Scientist: The target is a phosphoesterase from a Candidatus Verstraetearchaeota archaeon, possibly just one domain of it: MLNARSLEKLKTLLILSDTHSTSLKQLPKQILDKLSEVDLVLHAGDHTEEGFYDELSSACKLYAVHGNMDSQELKHKLPRSLTIEVKGVKIGLTHPAEGGLPLGIEKRVISAFKDVDVIVYGHTHRASHSKRDNILLINPGSATGAFPALSKTYAILRVEDEKVSFEIIKV

The starting design is a 74-residue minibinder: MKPFDEMSLEEKLAVLRTFREDETESEDFFDVLLRLGRDLRRAGIPGYQAEFKQILRELGQEELAEGFERWRRQ

Folding the sequences together gives this model.
């Protein structure tokens, strides 16, 4: 029989990035506690070590991409970008480390995907959001406050019947 | 202009100087800040590190300048 949770109208996603950590215990307790409460976790890159990734993937349902500071093992294991679909919402995940000025970050992340509703990205460690061409762009910032972040942040994305809401949360 | 990652440290510092104070919350500012900060930490050249911090202070970003100093010493 279908799992009752898999039939739920609302899915809650925990959005992390730029953790720059060697082990899962380096995450703030507030974030650690959410790993078992959400439906899935997205990590937008720069973990950076295999131990952190392995522990995170064992603790939750995880979709992750690699970032420029990730170990070579993680760069081989993880894609640069991916797309998932949750309750009719198409979500792109990427770490836009290549390139740079003169081409701005928003153009780079948008050009990485076709036909998505939301793009989650990392790299700058700056928690931010914007909307461009009907695409919601979310950077959760650094979950561990890695420089140049001034605070530890993450995002919650809620998806129901092709609708999206989000919240960026300061730890 | 050439890609940022192909620029010299002096050229990258010049790019940072082109930002205005009202642009210091933009993703592009933080992209430059992060890339240049990593290069300056790796290079370890005190004059360039001091210039970086001074530019940040002139942009009203004292907290980032102090954050860089703490981070580079790790």
């Amino acid at each position: 029989m279908l799992n009752a949770r898999s039939l739920e109208k609302l899915k809650t996603l925990l959005i992390l990035s730029d953790t720059h950590s060697t082990s899962l215990k380096q995450l703030p307790k507030q974030i650690l506690d959410k790993l078992s409460e959400v439906d899935l976790v997205l990590h937008a890159g720069d973990h950076t070590e295999e131990g952190f990734y392995d522990e995170l993937s064992s603790a939750c349902k995880l979709y992750a991409v690699h970032g420029n500071m990730d170990s070579q093992e993680l760069k081989h294991k993880l894609p640069r970008s991916l797309t998932i679909e949750v309750k009719g919402v198409k979500i792109g995940l990427t770490h836009p480390a290549e390139g740079g000025l003169p081409l701005g970050i928003e153009k780079r992340v948008i050009s990485a995907f076709k036909d998505v509703d939301v793009i989650v990205y990392g790299h700058t460690h700056r928690a931010s959001h914007s909307k461009r061409d009907n695409i919601l762009l979310i950077n959760p910032g650094s979950a561990t406050g890695a420089f140049p972040a001034l605070s530890k942040t993450y995002a919650i994305l809620r998806v129901e019947d092709e609708k999206v809401s989000f919240e960026i949360i300061k730890v | 202009m050439k890609p940022f990652d192909e620029m010299s440290l002096e050229e990258k510092l010049a790019v940072l100087r082109t930002f205005r104070e009202d642009e210091t919350e933009s993703e592009d500012f933080f992209d430059v800040l992060l890339r240049l900060g990593r290069d300056l930490r790796r290079a370890g050249i005190p004059g360039y590190q001091a210039e970086f911090k001074q530019i940040l202070r002139e942009l009203g970003q004292e907290e980032l300048a102090e954050g860089f100093e703490r981070w580079r010493r790790q």

Where do they meet?

Colleague: Mostly along the binder's helix 2. Its E27, D28 and D31 meet polar groups around the target's Y121, I105 and R108, while F30, L33 and L34 lie against target P148. Helix 4 covers target F147 and L150, and the binder's N-terminal loop reaches L101 and P102. All structures and outcomes here are computed predictions, untested by experiment.

Scientist: Call the best design so far the template, and compare each mutant with it. Suppose we introduce E25R and G67A. What happens to binding?

Colleague: Predicted binding increases. In a binder loop, E25's salt bridge with target R126 gives way to a backbone hydrogen bond with the same residue. In helix 4, G67 only grazes target F147, whereas alanine's methyl rests against it. Alanine also suits helices better than glycine, though either mutation could be responsible. Both go into the template.

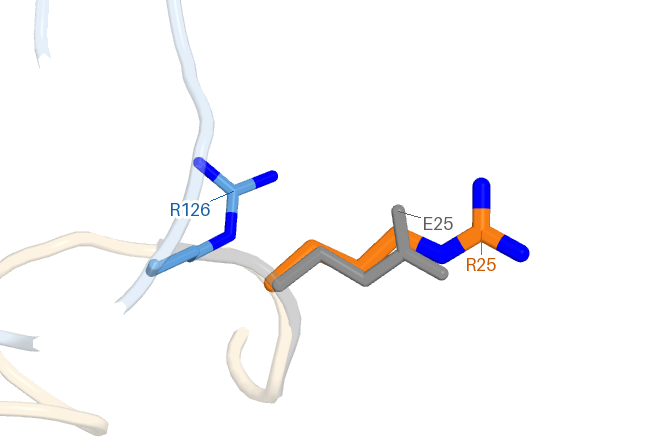
E25R beside target R126, with the old side chain gray, the new one orange and target residues blue. The close-ups each come from a single predicted structure, whose polar contacts are dashed; the text goes by what most predictions agree on, which may be fewer bonds.

Scientist: Summarise the consequence of D28A with F68M.

Colleague: Greatly reduced binding is predicted. D28 hydrogen-bonds to the backbone of target I105; alanine cannot, and touches L103 instead. M68 still meets target F147, but without an aromatic ring. The N-terminal loop gains contacts while helix 2 loses its hold on target S128, H125 and, through L33, P148. That suggests a shifted helix, though I can't assign the blame to one mutation.

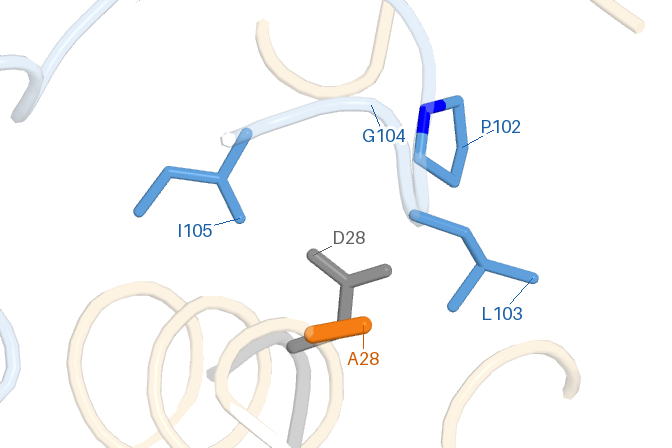
D28A with target L103, G104 and I105.

Scientist: Does P3L make this a weaker binder?

Colleague: Not weaker, just about equivalent in the prediction. Proline in the N-terminal loop brushes target L101, and leucine brushes G100. Neither engages much, which probably leaves little to gain or lose. The template keeps proline.

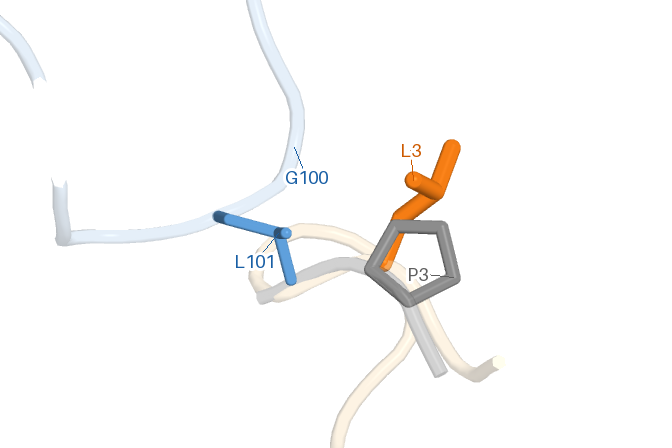
P3L near target G100 and L101.

Scientist: Is binding enhanced by D31Q with R38Q?

Colleague: No, it's predicted to be essentially unaltered, so neither is kept. In helix 2, D31 forms a salt bridge with target R108 and a hydrogen bond with H123. Glutamine hydrogen-bonds to both and also reaches the backbone of L101 and P102, perhaps compensating for the missing charge. Q38 largely lets go of target M69, which R38 lies against.

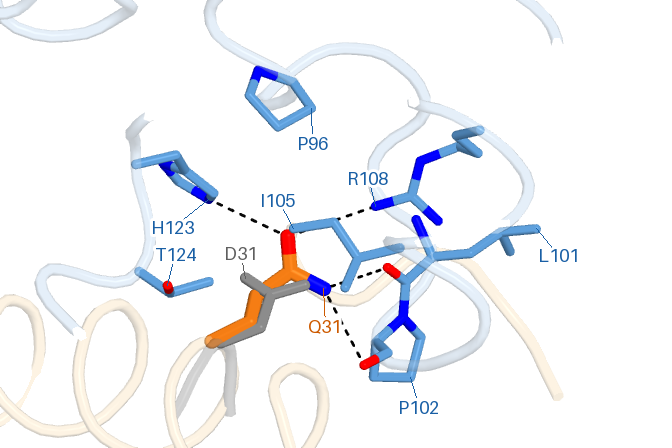
D31Q among target L101, P102, I105, R108 and H123.

Scientist: Would R38Y alone count as affinity-maturing?

Colleague: No, modelled affinity stays flat. Tyrosine leans on target M69 as arginine does, and binder L34 picks up T124. With glutamine also tolerated, position 38 seems not to need a positive charge. The template is unchanged.

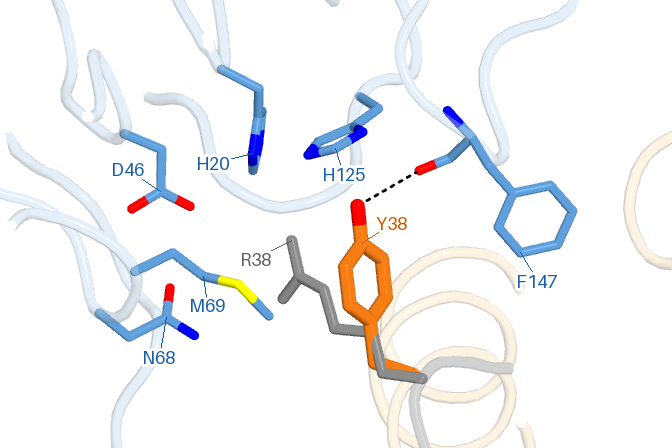
R38Y near target D46, N68 and M69.

Scientist: What happens to binding if we introduce E63N and L64R?

Colleague: It's expected to stay put. Both helix 4 positions remain against target L150. Arginine trades leucine's nonpolar contact with P148 for a hydrogen bond to its backbone, and its long carbon stem can plausibly stand in for leucine beside L150. Neither mutation is adopted.

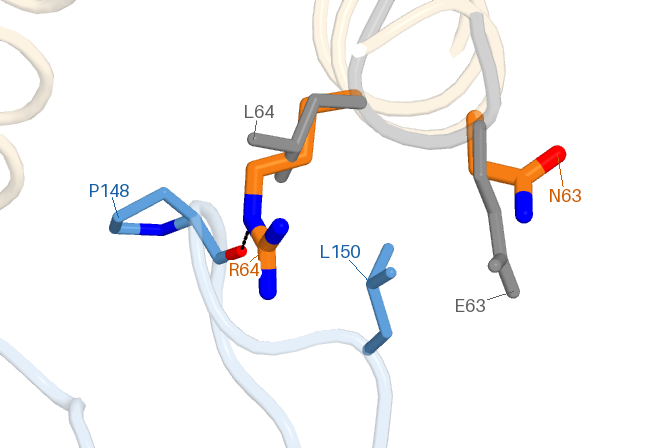
L64R and E63N with target P148 and L150.

Scientist: Sum up E27R with L64N for me.

Colleague: Sharply reduced binding is predicted, with no reliable placement of the binder, so there are no new contacts to read. In the template, E27 hydrogen-bonds to target Y121, T124, S128 and N139 and forms a salt bridge with R126. A bulky, positive arginine seems ill suited to that pocket. But the short, polar N64 may also fail to cover target P148 and L150 as leucine does.

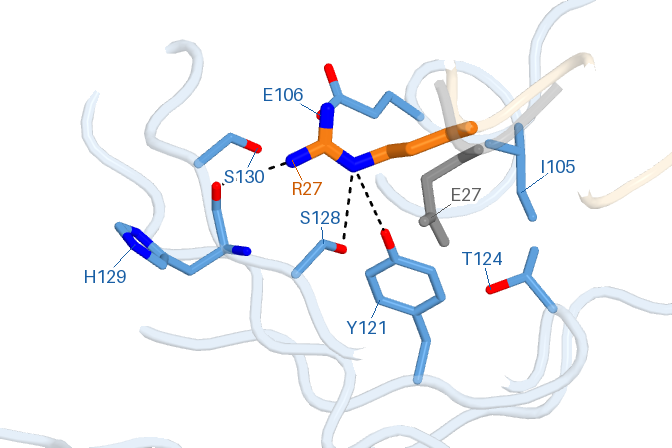
E27R with target I105, Y121, T124 and S128.

Scientist: I wonder whether L33K gives a weaker binder.

Colleague: Yes, a far weaker one, by prediction. Lysine in helix 2 still touches target P148, and binder L64 gains F147, but F30 loses P148, L34 loses H125 and E27 loses its hydrogen bond to N139. I infer that a long, flexible side chain, here also charged, seats the helix less well than leucine.

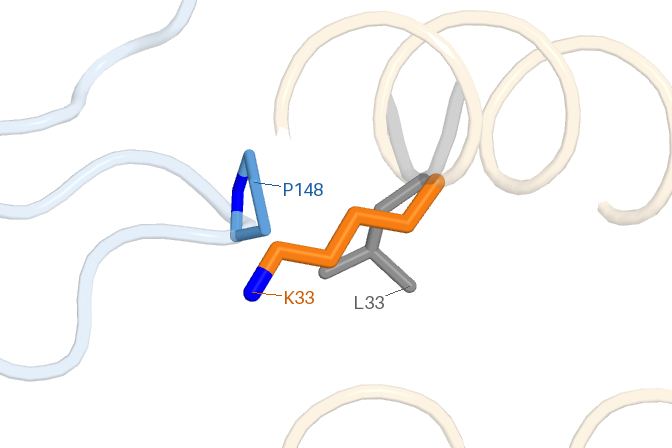
L33K against target P148.

Scientist: Do R25L and E63D enhance binding?

Colleague: No, computed binding is much the same, and the template stands. Leucine keeps the hydrogen bond to target R126, as it can because that bond uses the binder's backbone. The shorter D63 hardly reaches target L150, suggesting that E63's contact there is dispensable.

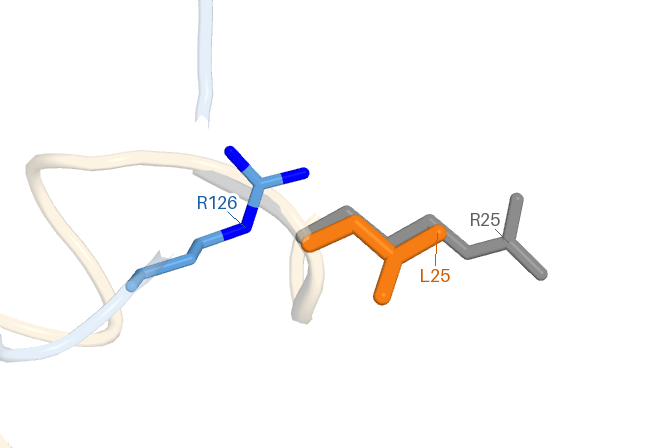
R25L beside target R126.

Scientist: Would F30Q with F68H mature affinity?

Colleague: No, they badly erode predicted affinity. F30 spans target R126 and P148; glutamine touches T124 and R126 but leaves P148. H68 stays on target F147, with a smaller, more polar ring. Both mutations put polar groups against nonpolar surface, a plausible cost, but their effects can't be separated.

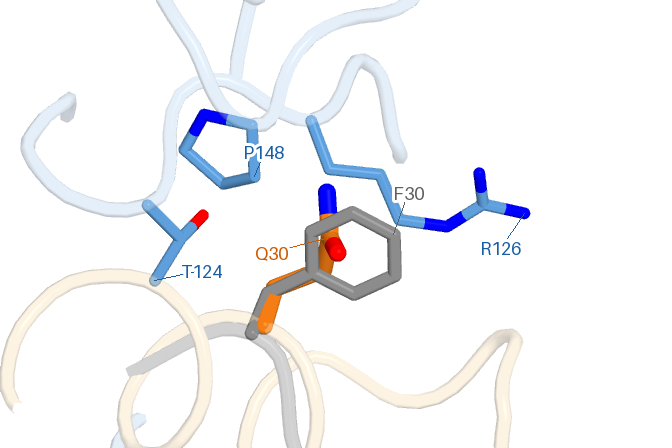
F30Q with target T124, R126 and P148.

Scientist: Say we introduce F4I. What does binding do?

Colleague: In the prediction, it holds steady. F4 only skims target L101 in this template. Isoleucine rests on P102 and makes a backbone-to-backbone hydrogen bond with G100, while binder D5, M7 and F19 gain contacts along the same target loop. Those additions don't explain the flat outcome, and F4 stays.

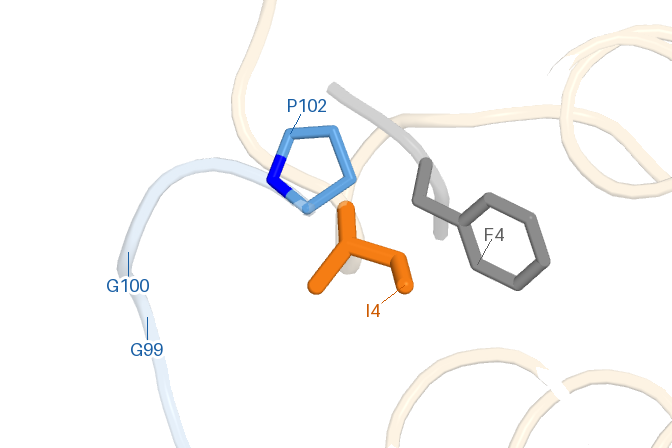
F4I beside target G99, G100 and P102.

Scientist: How would you summarise L33M?

Colleague: Reduced binding is expected. Methionine keeps the contact with target P148, and binder F4 and L34 gain contacts, but R35 loses its hydrogen bond to the backbone of target A97. Methionine and lysine are both unbranched and flexible, so leucine's shape probably matters, with lysine's charge perhaps explaining its larger penalty.

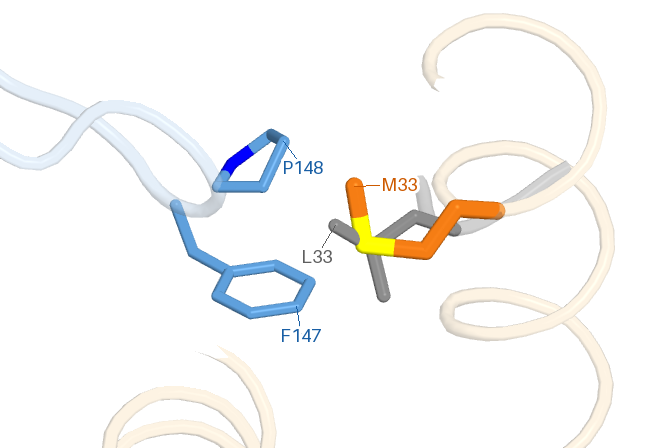
L33M near target F147 and P148.

Scientist: Can you tell me whether E27K with F30L weakens the binder?

Colleague: Yes, it's modelled as much weaker. Lysine abandons glutamate's hydrogen-bond network and pairs with target E106 instead. L30 touches T124 and R126 but misses P148. The N-terminal loop gains contacts, while binder E63 and L64 come away from target L150. Both mutants with a positive residue at 27 fare poorly, which suggests the pocket prefers a carboxylate, although each carries a second mutation.

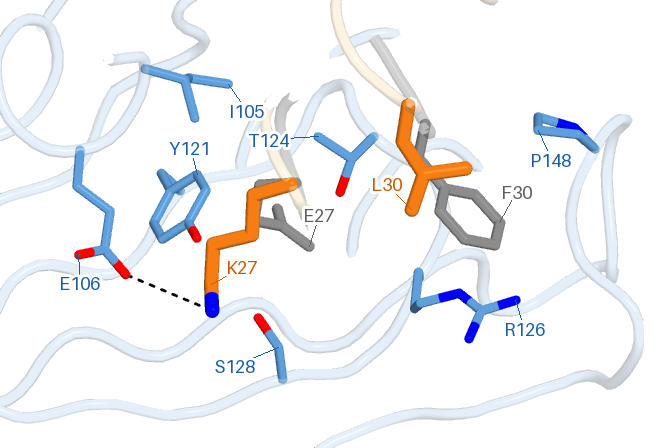
E27K and F30L with target E106, Y121, T124, R126 and P148.

Scientist: Is binding enhanced by F30W?

Colleague: No, the prediction is essentially unaltered. Tryptophan keeps target R126 and P148 and adds T124. Unlike glutamine or leucine, either aromatic residue reaches P148, so a broad ring appears to suit this spot. The template keeps phenylalanine.

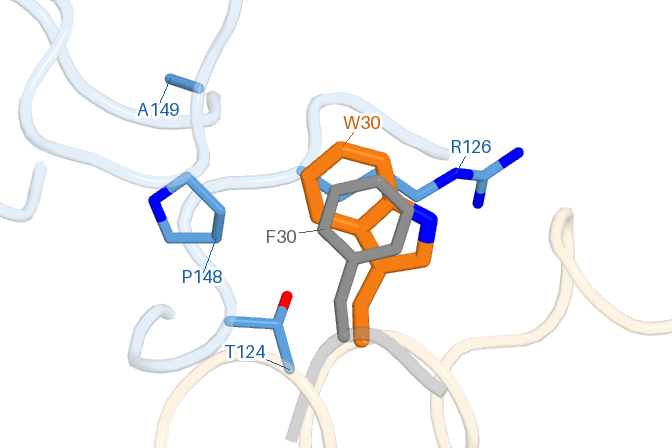
F30W with target T124, R126 and P148.

Scientist: Would L34V be considered affinity-maturing?

Colleague: Yes, it raises predicted affinity. Valine in helix 2 meets the same target residues as leucine, H123, H125 and P148, and neighbouring binder R35 now lies against H123 too. The smaller side chain may let the helix settle closer, though the contacts only hint at that. L34V joins the template.

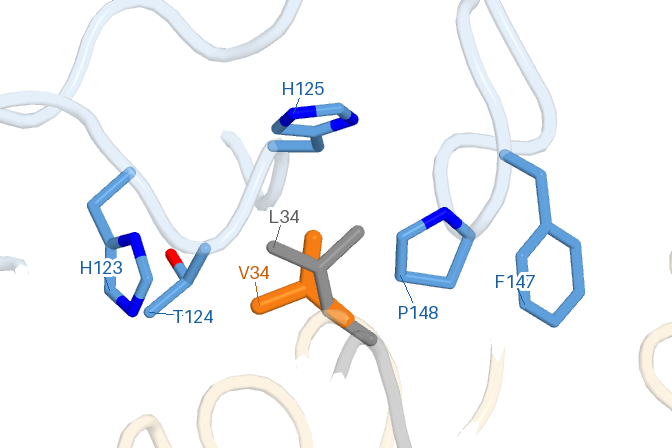
L34V with target H123, H125 and P148.

Scientist: And if we introduce D28N, what happens?

Colleague: Predicted binding stays where it is, so D28 remains. Asparagine loses the contact with target L101 but preserves the hydrogen bond to the I105 backbone. That bond, which alanine cannot make, may matter more than the charge.

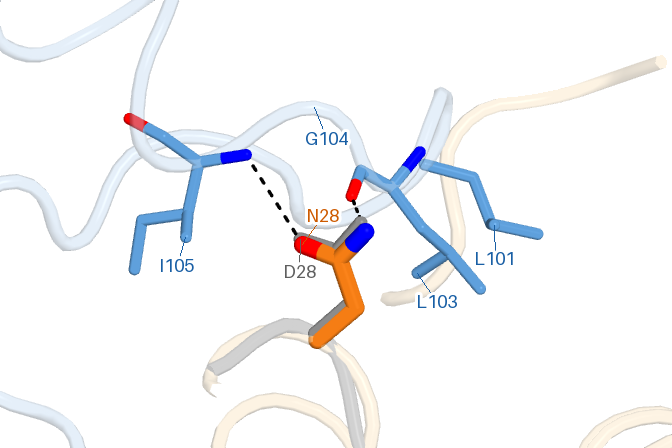
D28N near target L101 and I105.

Scientist: Summarise D31Y with V32L.

Colleague: Reduced binding, in the prediction. Tyrosine lies against target P102, I105 and H123, but loses aspartate's salt bridge with R108 and hydrogen bond with H123, partners that glutamine retains. V32 rests on target L101, whereas leucine finds no stable contact, and binder F4 and D28 also lose L101. Either larger side chain could be disturbing the fit.

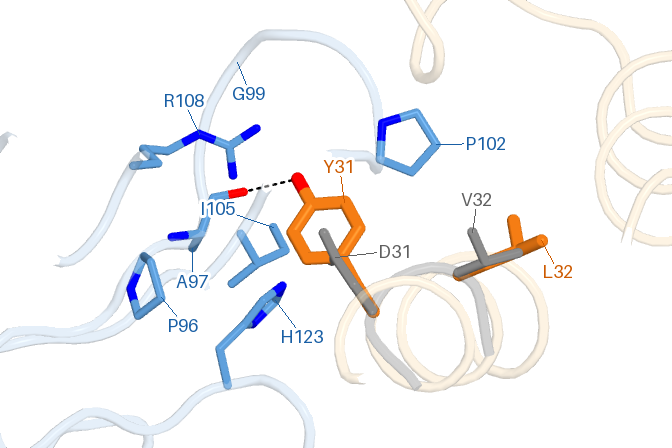
D31Y and V32L near target P102, I105, R108 and H123.

Scientist: Which design is best overall?

Colleague: The template carrying E25R, L34V and G67A. It's predicted to bind far better than the start, with a confidently modelled interface. Its sequence is: MKPFDEMSLEEKLAVLRTFREDETRSEDFFDVLVRLGRDLRRAGIPGYQAEFKQILRELGQEELAEAFERWRRQ

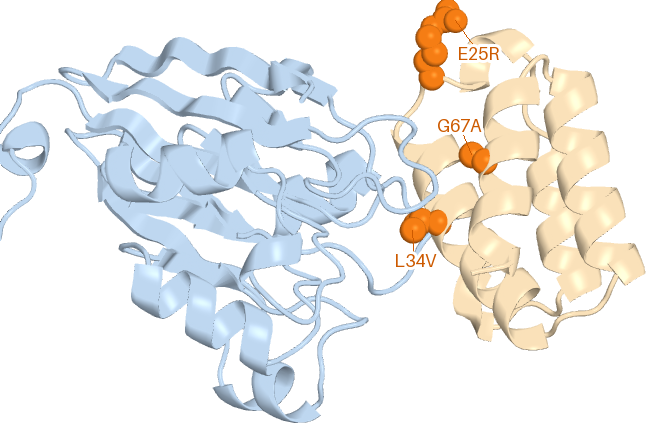
The final complex, with the target pale blue, the binder pale orange and the side chains that differ from the start as orange spheres.

Scientist: So what does this target want from a binder?

Colleague: The predictions favor a helix 2 that combines polar anchors with closely fitted nonpolar side chains. On the polar side, they favor glutamate at 27 for the target's Y121, T124, S128 and N139 pocket, aspartate or asparagine at 28 for the I105 backbone, and aspartate or glutamine at 31 for R108 and H123. Around target P148, they favor an aromatic ring at 30, leucine at 33 and valine at 34. The best design also puts V32 on target L101, L64 on P148 and L150, and A67, F68 and W71 on F147. Binder positions 3, 4, 25, 38 and 63 look tolerant.

They argue against lysine or methionine at 33. Less certainly, because these mutations come in pairs, they argue against a positive charge at 27, alanine at 28, losing the ring at 30, bulkier residues at 31 and 32, asparagine at 64, and methionine or histidine at 68. Extra contacts from the N-terminal loop bring no predicted gain, so the fit of helix 2 looks like the priority.